# Editing a nanobody against a Bacillaceae ribonucleotide reduction protein

The surface this nanobody covers runs from a helix and its neighbouring loops, across the edge of a strand, to a second helix, mixing nonpolar patches with charged side chains. It belongs to a Bacillaceae protein involved in ribonucleotide reduction. All structures and binding effects described here are computed, not measured.

Target sequence: MLLVYMTITGNVKDFIERVDMKSHEINPTNPFHEVSEDYIVVVPSYENMITEEVSDFIDYKGNREHLLGFASSGNLNFDDLYCVNAKELSAKYSKPLIFTFEYAGTDKDLENFKKEVNKIAVSPINV

Starting nanobody: QVKLQESGGGLVQPGESLTLSCAVSVRDLSKYFLGWYRQAPGKQREMVASIAPGGGTYYLDSVKGRFTVSRDNTKNTVKLQMNSLKPEDTAIYYCNADTVENNRVYDYWGQGTQVTVSS

Residues are numbered sequentially along each chain, not by an antibody scheme. Each round edits the reference, meaning the best binder so far.

## Round 1: R104K

R104K leaves predicted affinity about the same, and the reference stays. In the binder's CDR3, Arg104 rests against target Glu116 and forms a salt bridge with it, close to the like charge of target Lys119. Lysine keeps the positive charge and reproduces this arrangement.

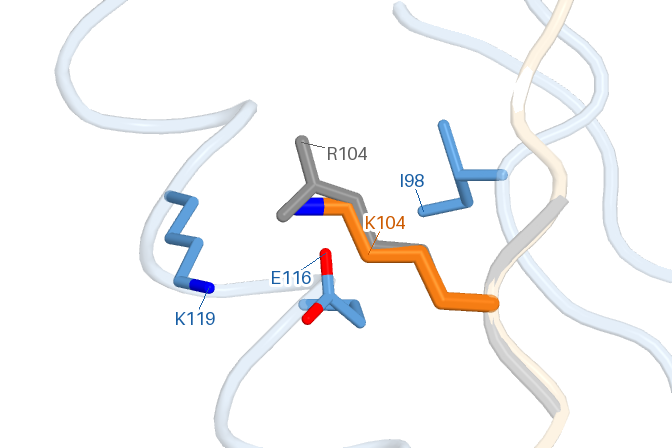
R104K beside target Ile98, Glu116 and Lys119, with the old side chain gray, the new one orange and target residues blue. These views use one predicted model apiece and draw its polar contacts as dashes; the text counts only contacts that most of the models share.

## Round 2: N103E

With N103E, predicted affinity falls sharply. Asn103 in CDR3 lies against target Phe99 and hydrogen-bonds to the backbone of target Thr100 through both its backbone and its side chain. The variant docks differently, placing Glu103 next to the like charge of target Glu65, which suggests that the original site accommodates glutamate poorly.

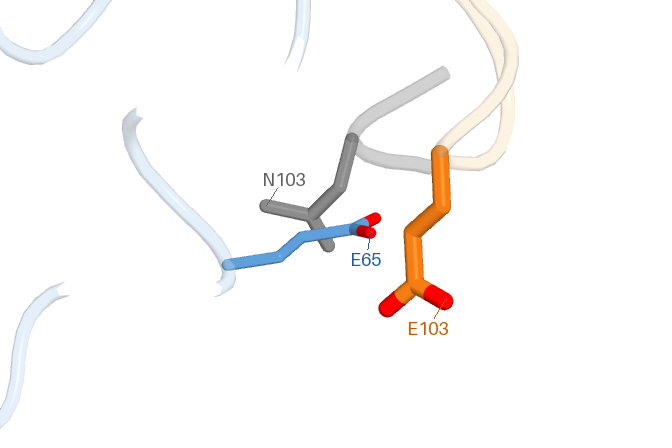
N103E near target Glu65, with the two binders superposed.

## Round 3: N96Y+V105M

N96Y+V105M is predicted to weaken binding greatly. In the reference CDR3, Asn96 hydrogen-bonds to target Lys87, while Val105 nestles against target Leu97, Ile98 and Phe99 and pairs its backbone with Ile98. The variant cannot be placed reliably. Either larger side chain might crowd the interface, but their effects cannot be separated.

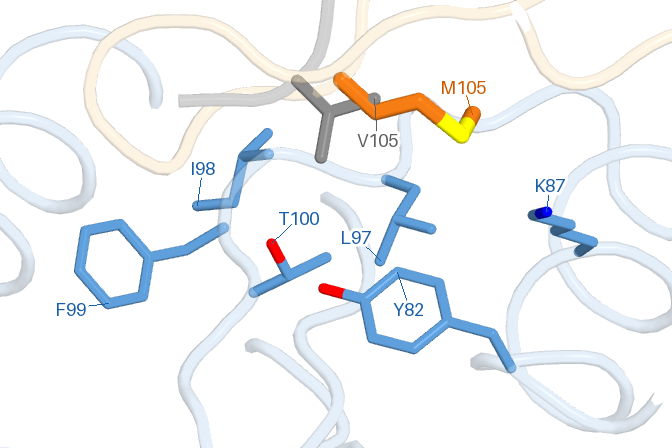
V105M among target Lys87, Leu97, Ile98 and Phe99.

## Round 4: R104E

R104E is expected to reduce affinity severely, and no dependable complex emerges. Reversing the charge probably turns the attraction to target Glu116 into repulsion, which nearby target Lys119 apparently cannot offset. Together with the tolerated lysine, this points to a need for positive charge here.

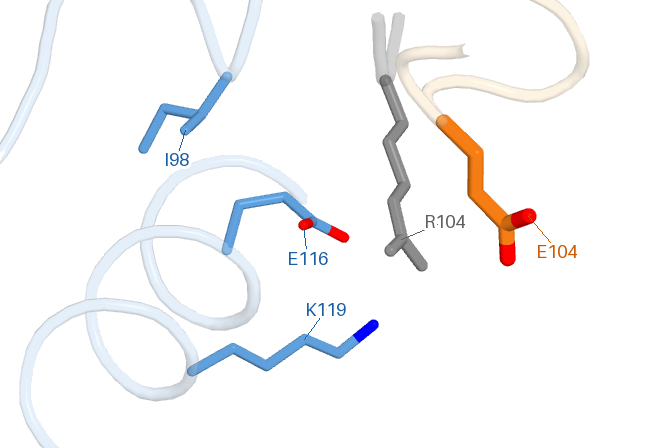
R104E overlaid on the reference pose, beside target Ile98, Glu116 and Lys119.

## Round 5: N103Y

Predicted affinity falls steeply with N103Y. Where asparagine bonds neatly to the backbone of target Thr100, tyrosine leaves the binder's placement uncertain. Like glutamate, it may be too large for such a close approach to the strand.

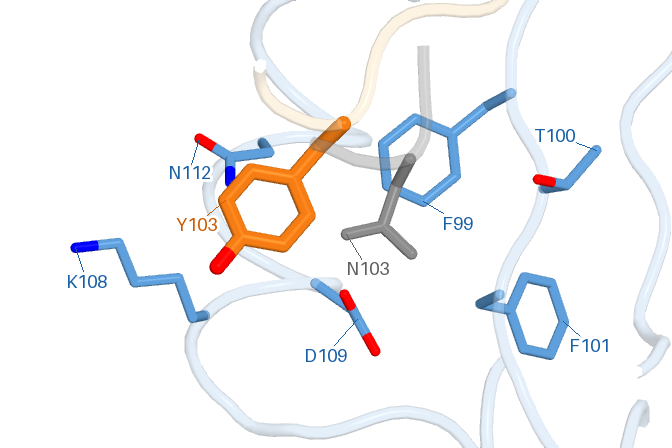
N103Y with target Phe99, Thr100, Asp109 and Asn112.

## Round 6: V105R

V105R is predicted to weaken binding substantially, with no convincing docking arrangement. Valine's neighbours on the target, Leu97, Ile98 and Phe99, are all nonpolar, so a long, charged side chain probably suits neither the space nor its chemistry.

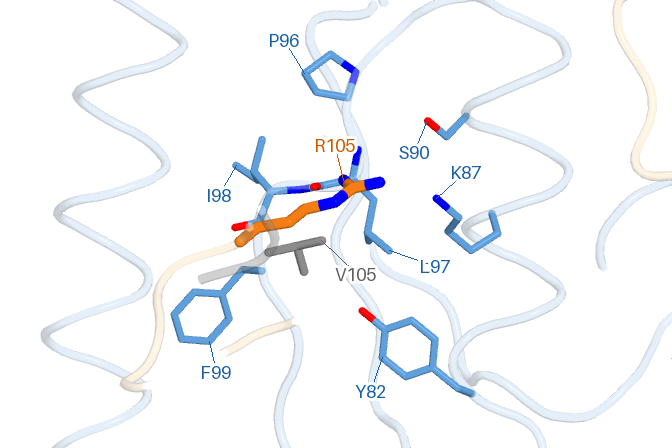
V105R overlaid on the reference pose, near target Lys87, Leu97, Ile98 and Phe99.

## Round 7: V105A

V105A is expected to reduce affinity greatly, and the modelled complex is unreliable. Alanine can in principle keep the backbone bond to target Ile98, but lacks valine's branching methyl groups. The position therefore seems to need enough nonpolar bulk to cover the patch, beyond simply being uncharged.

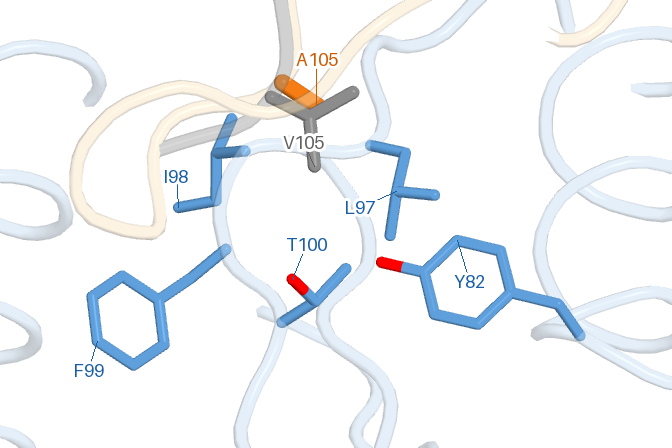
V105A next to target Leu97, Ile98 and Phe99.

## Round 8: D107E

With D107E, predicted affinity rises sharply, and the variant becomes the reference. Asp107 in CDR3 has no consistent contact with the target, whereas Glu107 forms a salt bridge with target Lys87. The charge is identical, so the extra methylene probably supplies the reach that aspartate lacks.

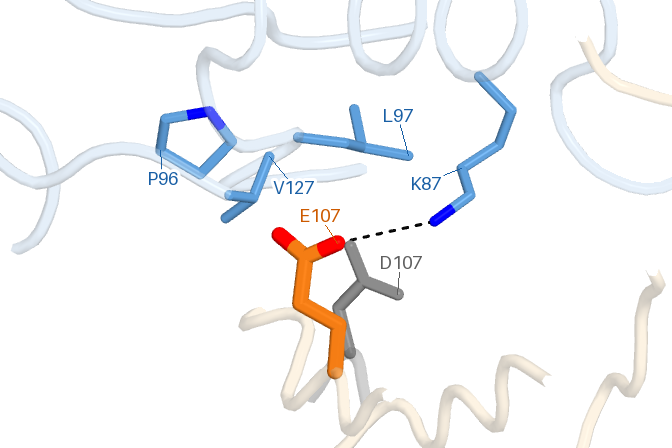
D107E with target Lys87, Pro96, Leu97 and Val127.

## Round 9: D98F

D98F is predicted to strengthen binding and is carried forward. Asp98 in CDR3 touches and hydrogen-bonds to target Tyr82 and forms a salt bridge with target Lys87. Phe98 instead lies against that lysine. With binder Glu107 already pairing with the charge, covering the lysine's hydrocarbon stem may be worth more than another acid.

Contacts shift elsewhere too, and may contribute. In CDR2, Pro53 and Gly54 let go of target Phe78, while Ala52 and Gly54 engage target Asp79. Binder Asn103 also gains a hydrogen bond to target Asp109.

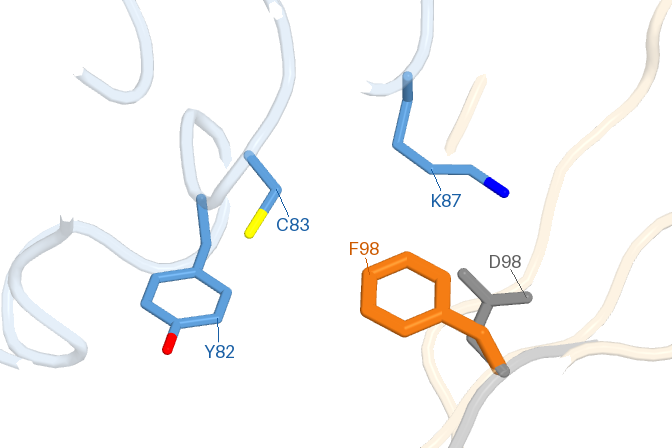
D98F beside target Tyr82, Cys83 and Lys87.

## Round 10: P53L

P53L makes little difference to predicted affinity and is not kept. Pro53 in CDR2 only grazes target Asp79. Leu53 hydrogen-bonds to that residue through its backbone, so the new side chain appears to add little.

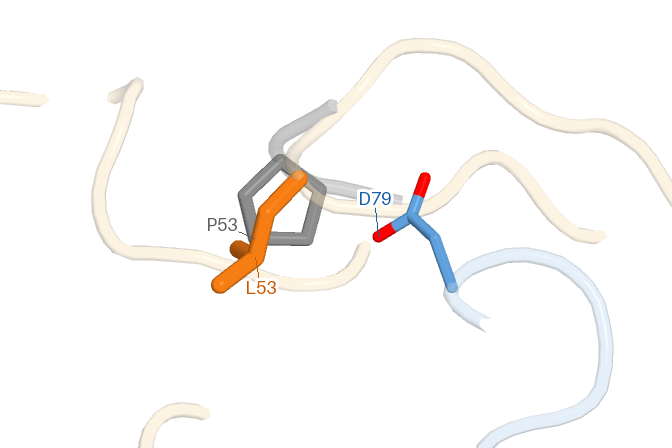
P53L next to target Asp79.

## Round 11: F98A

F98A is predicted to weaken binding severely. It removes the ring that covers target Lys87, and the binder no longer finds a trustworthy placement. This suggests that the gain in round 9 depends on phenylalanine's bulk, not merely on removing aspartate's charge.

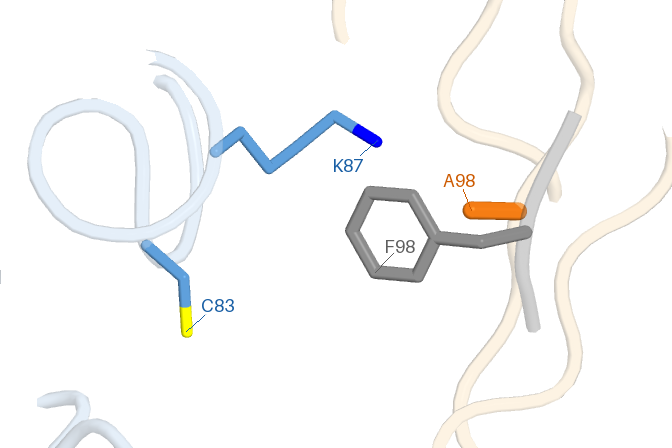
F98A with target Cys83 and Lys87.

## Round 12: G54S+N96D

Predicted affinity holds steady with G54S+N96D, so neither edit is retained. In CDR2, Ser54 keeps glycine's backbone bond to target Asp79 and adds a side-chain hydrogen bond. In CDR3, Asp96 turns the hydrogen bond with target Lys87 into a salt bridge. These polar gains may only repay the cost of shedding water, or the edits may offset each other.

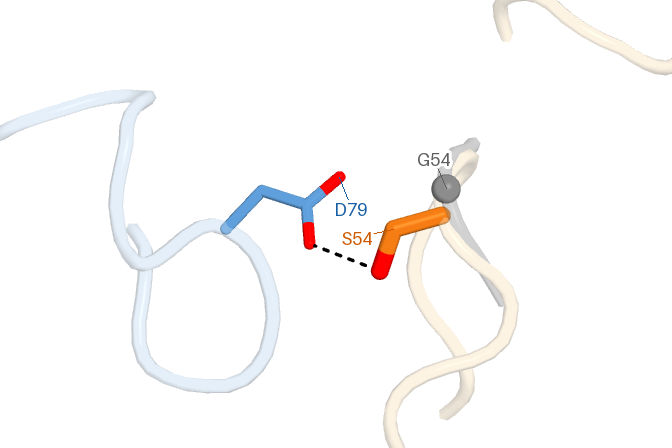
G54S beside target Asp79.

## Round 13: Y58R+E107L

Y58R+E107L is expected to reduce affinity drastically. Tyr58 in CDR2 sits against target Tyr46, Leu81 and Val84 and hydrogen-bonds to target Glu88, while binder Glu107 pairs with target Lys87. The variant has no well-defined binding mode. Arginine is probably a poor substitute for the ring, and leucine cannot form a salt bridge, but neither edit can be blamed alone.

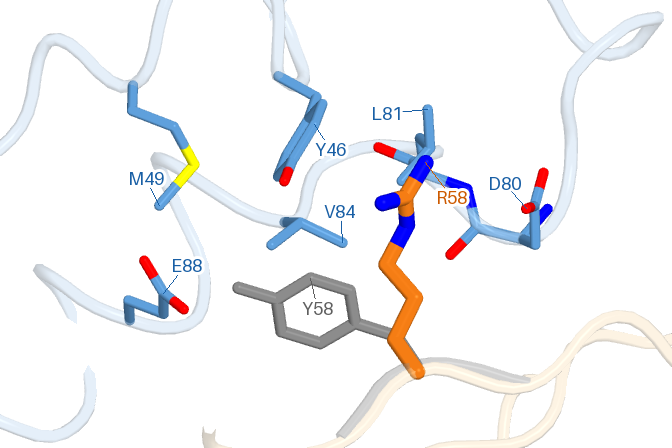
Y58R overlaid on the reference pose, among target Tyr46, Leu81, Val84 and Glu88.

## Round 14: G55R+F98W

G55R+F98W leaves predicted binding essentially unchanged, and the reference stands. Arg55 in CDR2, like the glycine before it, hardly reaches target Asp79, although binder Gly56 gains a backbone bond to that residue. Trp98 extends phenylalanine's contact with target Lys87 to Tyr82, Cys83 and Leu97. The contacts do not explain why this broader coverage brings no benefit.

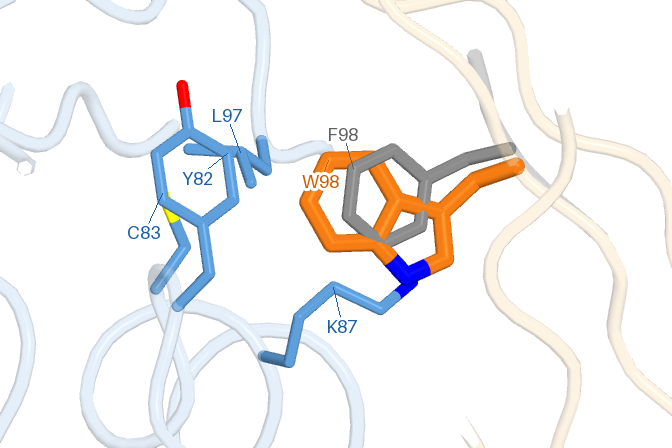
F98W with target Tyr82, Cys83, Lys87 and Leu97.

## Round 15: N102S

N102S has no clear effect on predicted affinity and is set aside. Asparagine and serine at this CDR3 position both merely brush target Asn112, so neither side chain seems to contribute much.

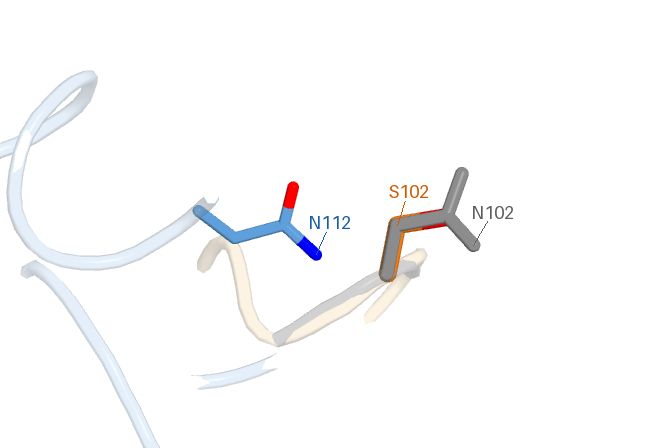
N102S near target Asn112.

## Round 16: V100F+N103G

V100F+N103G is expected to enhance affinity, and both CDR3 edits enter the reference. Binder Val100 scarcely meets target Thr100, whereas Phe100 settles against target Leu76, Tyr82 and Thr100. Gly103 gives up asparagine's contacts with target Phe99, Asp109 and Asn112 but preserves the backbone pairing with Thr100.

The ring plausibly adds useful packing, while glycine may let the loop adjust without the crowding suspected for glutamate and tyrosine. Neither edit is tested alone, so the credit belongs to the pair.

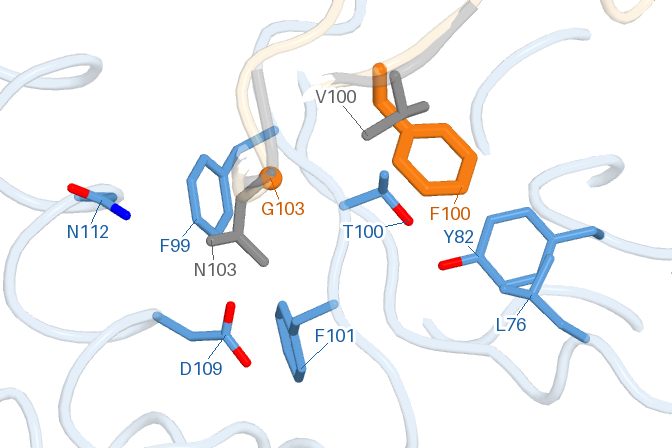
V100F+N103G among target Leu76, Tyr82, Phe99, Thr100, Asp109 and Asn112.

## Round 17: N102P

With N102P, predicted affinity falls a long way, and the edit is dropped. Binder Asn102 now makes a backbone hydrogen bond to target Asn112, which Pro102 only skims. Binder Phe33, Tyr58 and Phe100 also lose their packing against target Asp79, Tyr46 and Thr100, respectively. Since serine is tolerated in round 15, albeit in an earlier loop, proline's rigid backbone and missing amide hydrogen are the likely problem.

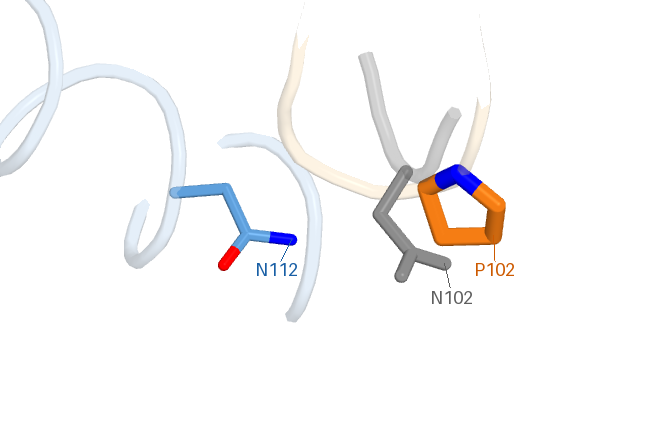
N102P beside target Asn112.

## The resulting design

The best design overall carries D98F+V100F+N103G+D107E. It is predicted to bind far more strongly than the starting nanobody, and its interface is modelled with confidence.

Final sequence: QVKLQESGGGLVQPGESLTLSCAVSVRDLSKYFLGWYRQAPGKQREMVASIAPGGGTYYLDSVKGRFTVSRDNTKNTVKLQMNSLKPEDTAIYYCNAFTFENGRVYEYWGQGTQVTVSS

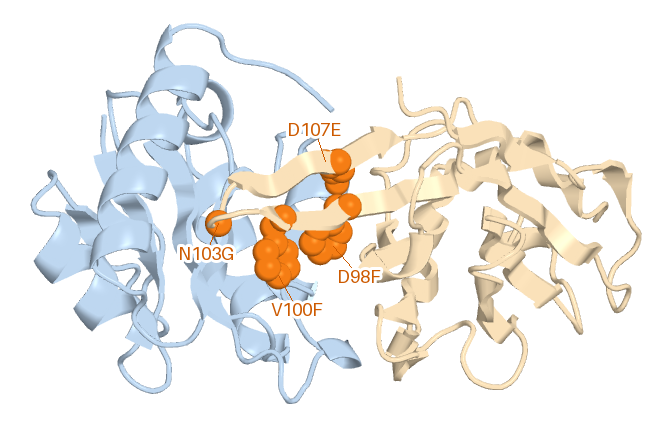
The whole final complex, with the target pale blue, the binder pale orange and side chains that differ from the start as orange spheres.

## What this target wants from a binder

Around target Lys87, the predictions favor a glutamate at binder position 107, long enough to reach the charge, and an aromatic ring at 98. Along the target strand, they favor valine at binder position 105, a positive residue at 104 facing target Glu116, and phenylalanine at 100 together with glycine at 103. Outside CDR3, binder Phe33, Tyr37, Gln44, Arg45, Met47 and Tyr58 provide further packing, though none is tested alone.

The predictions disfavor alanine at binder position 98, alanine or arginine at 105, glutamate or tyrosine at 103, negative charge at 104 and proline at 102. Edits at CDR2 positions 53 to 55 bring no predicted gain in the combinations tried, even when new hydrogen bonds appear.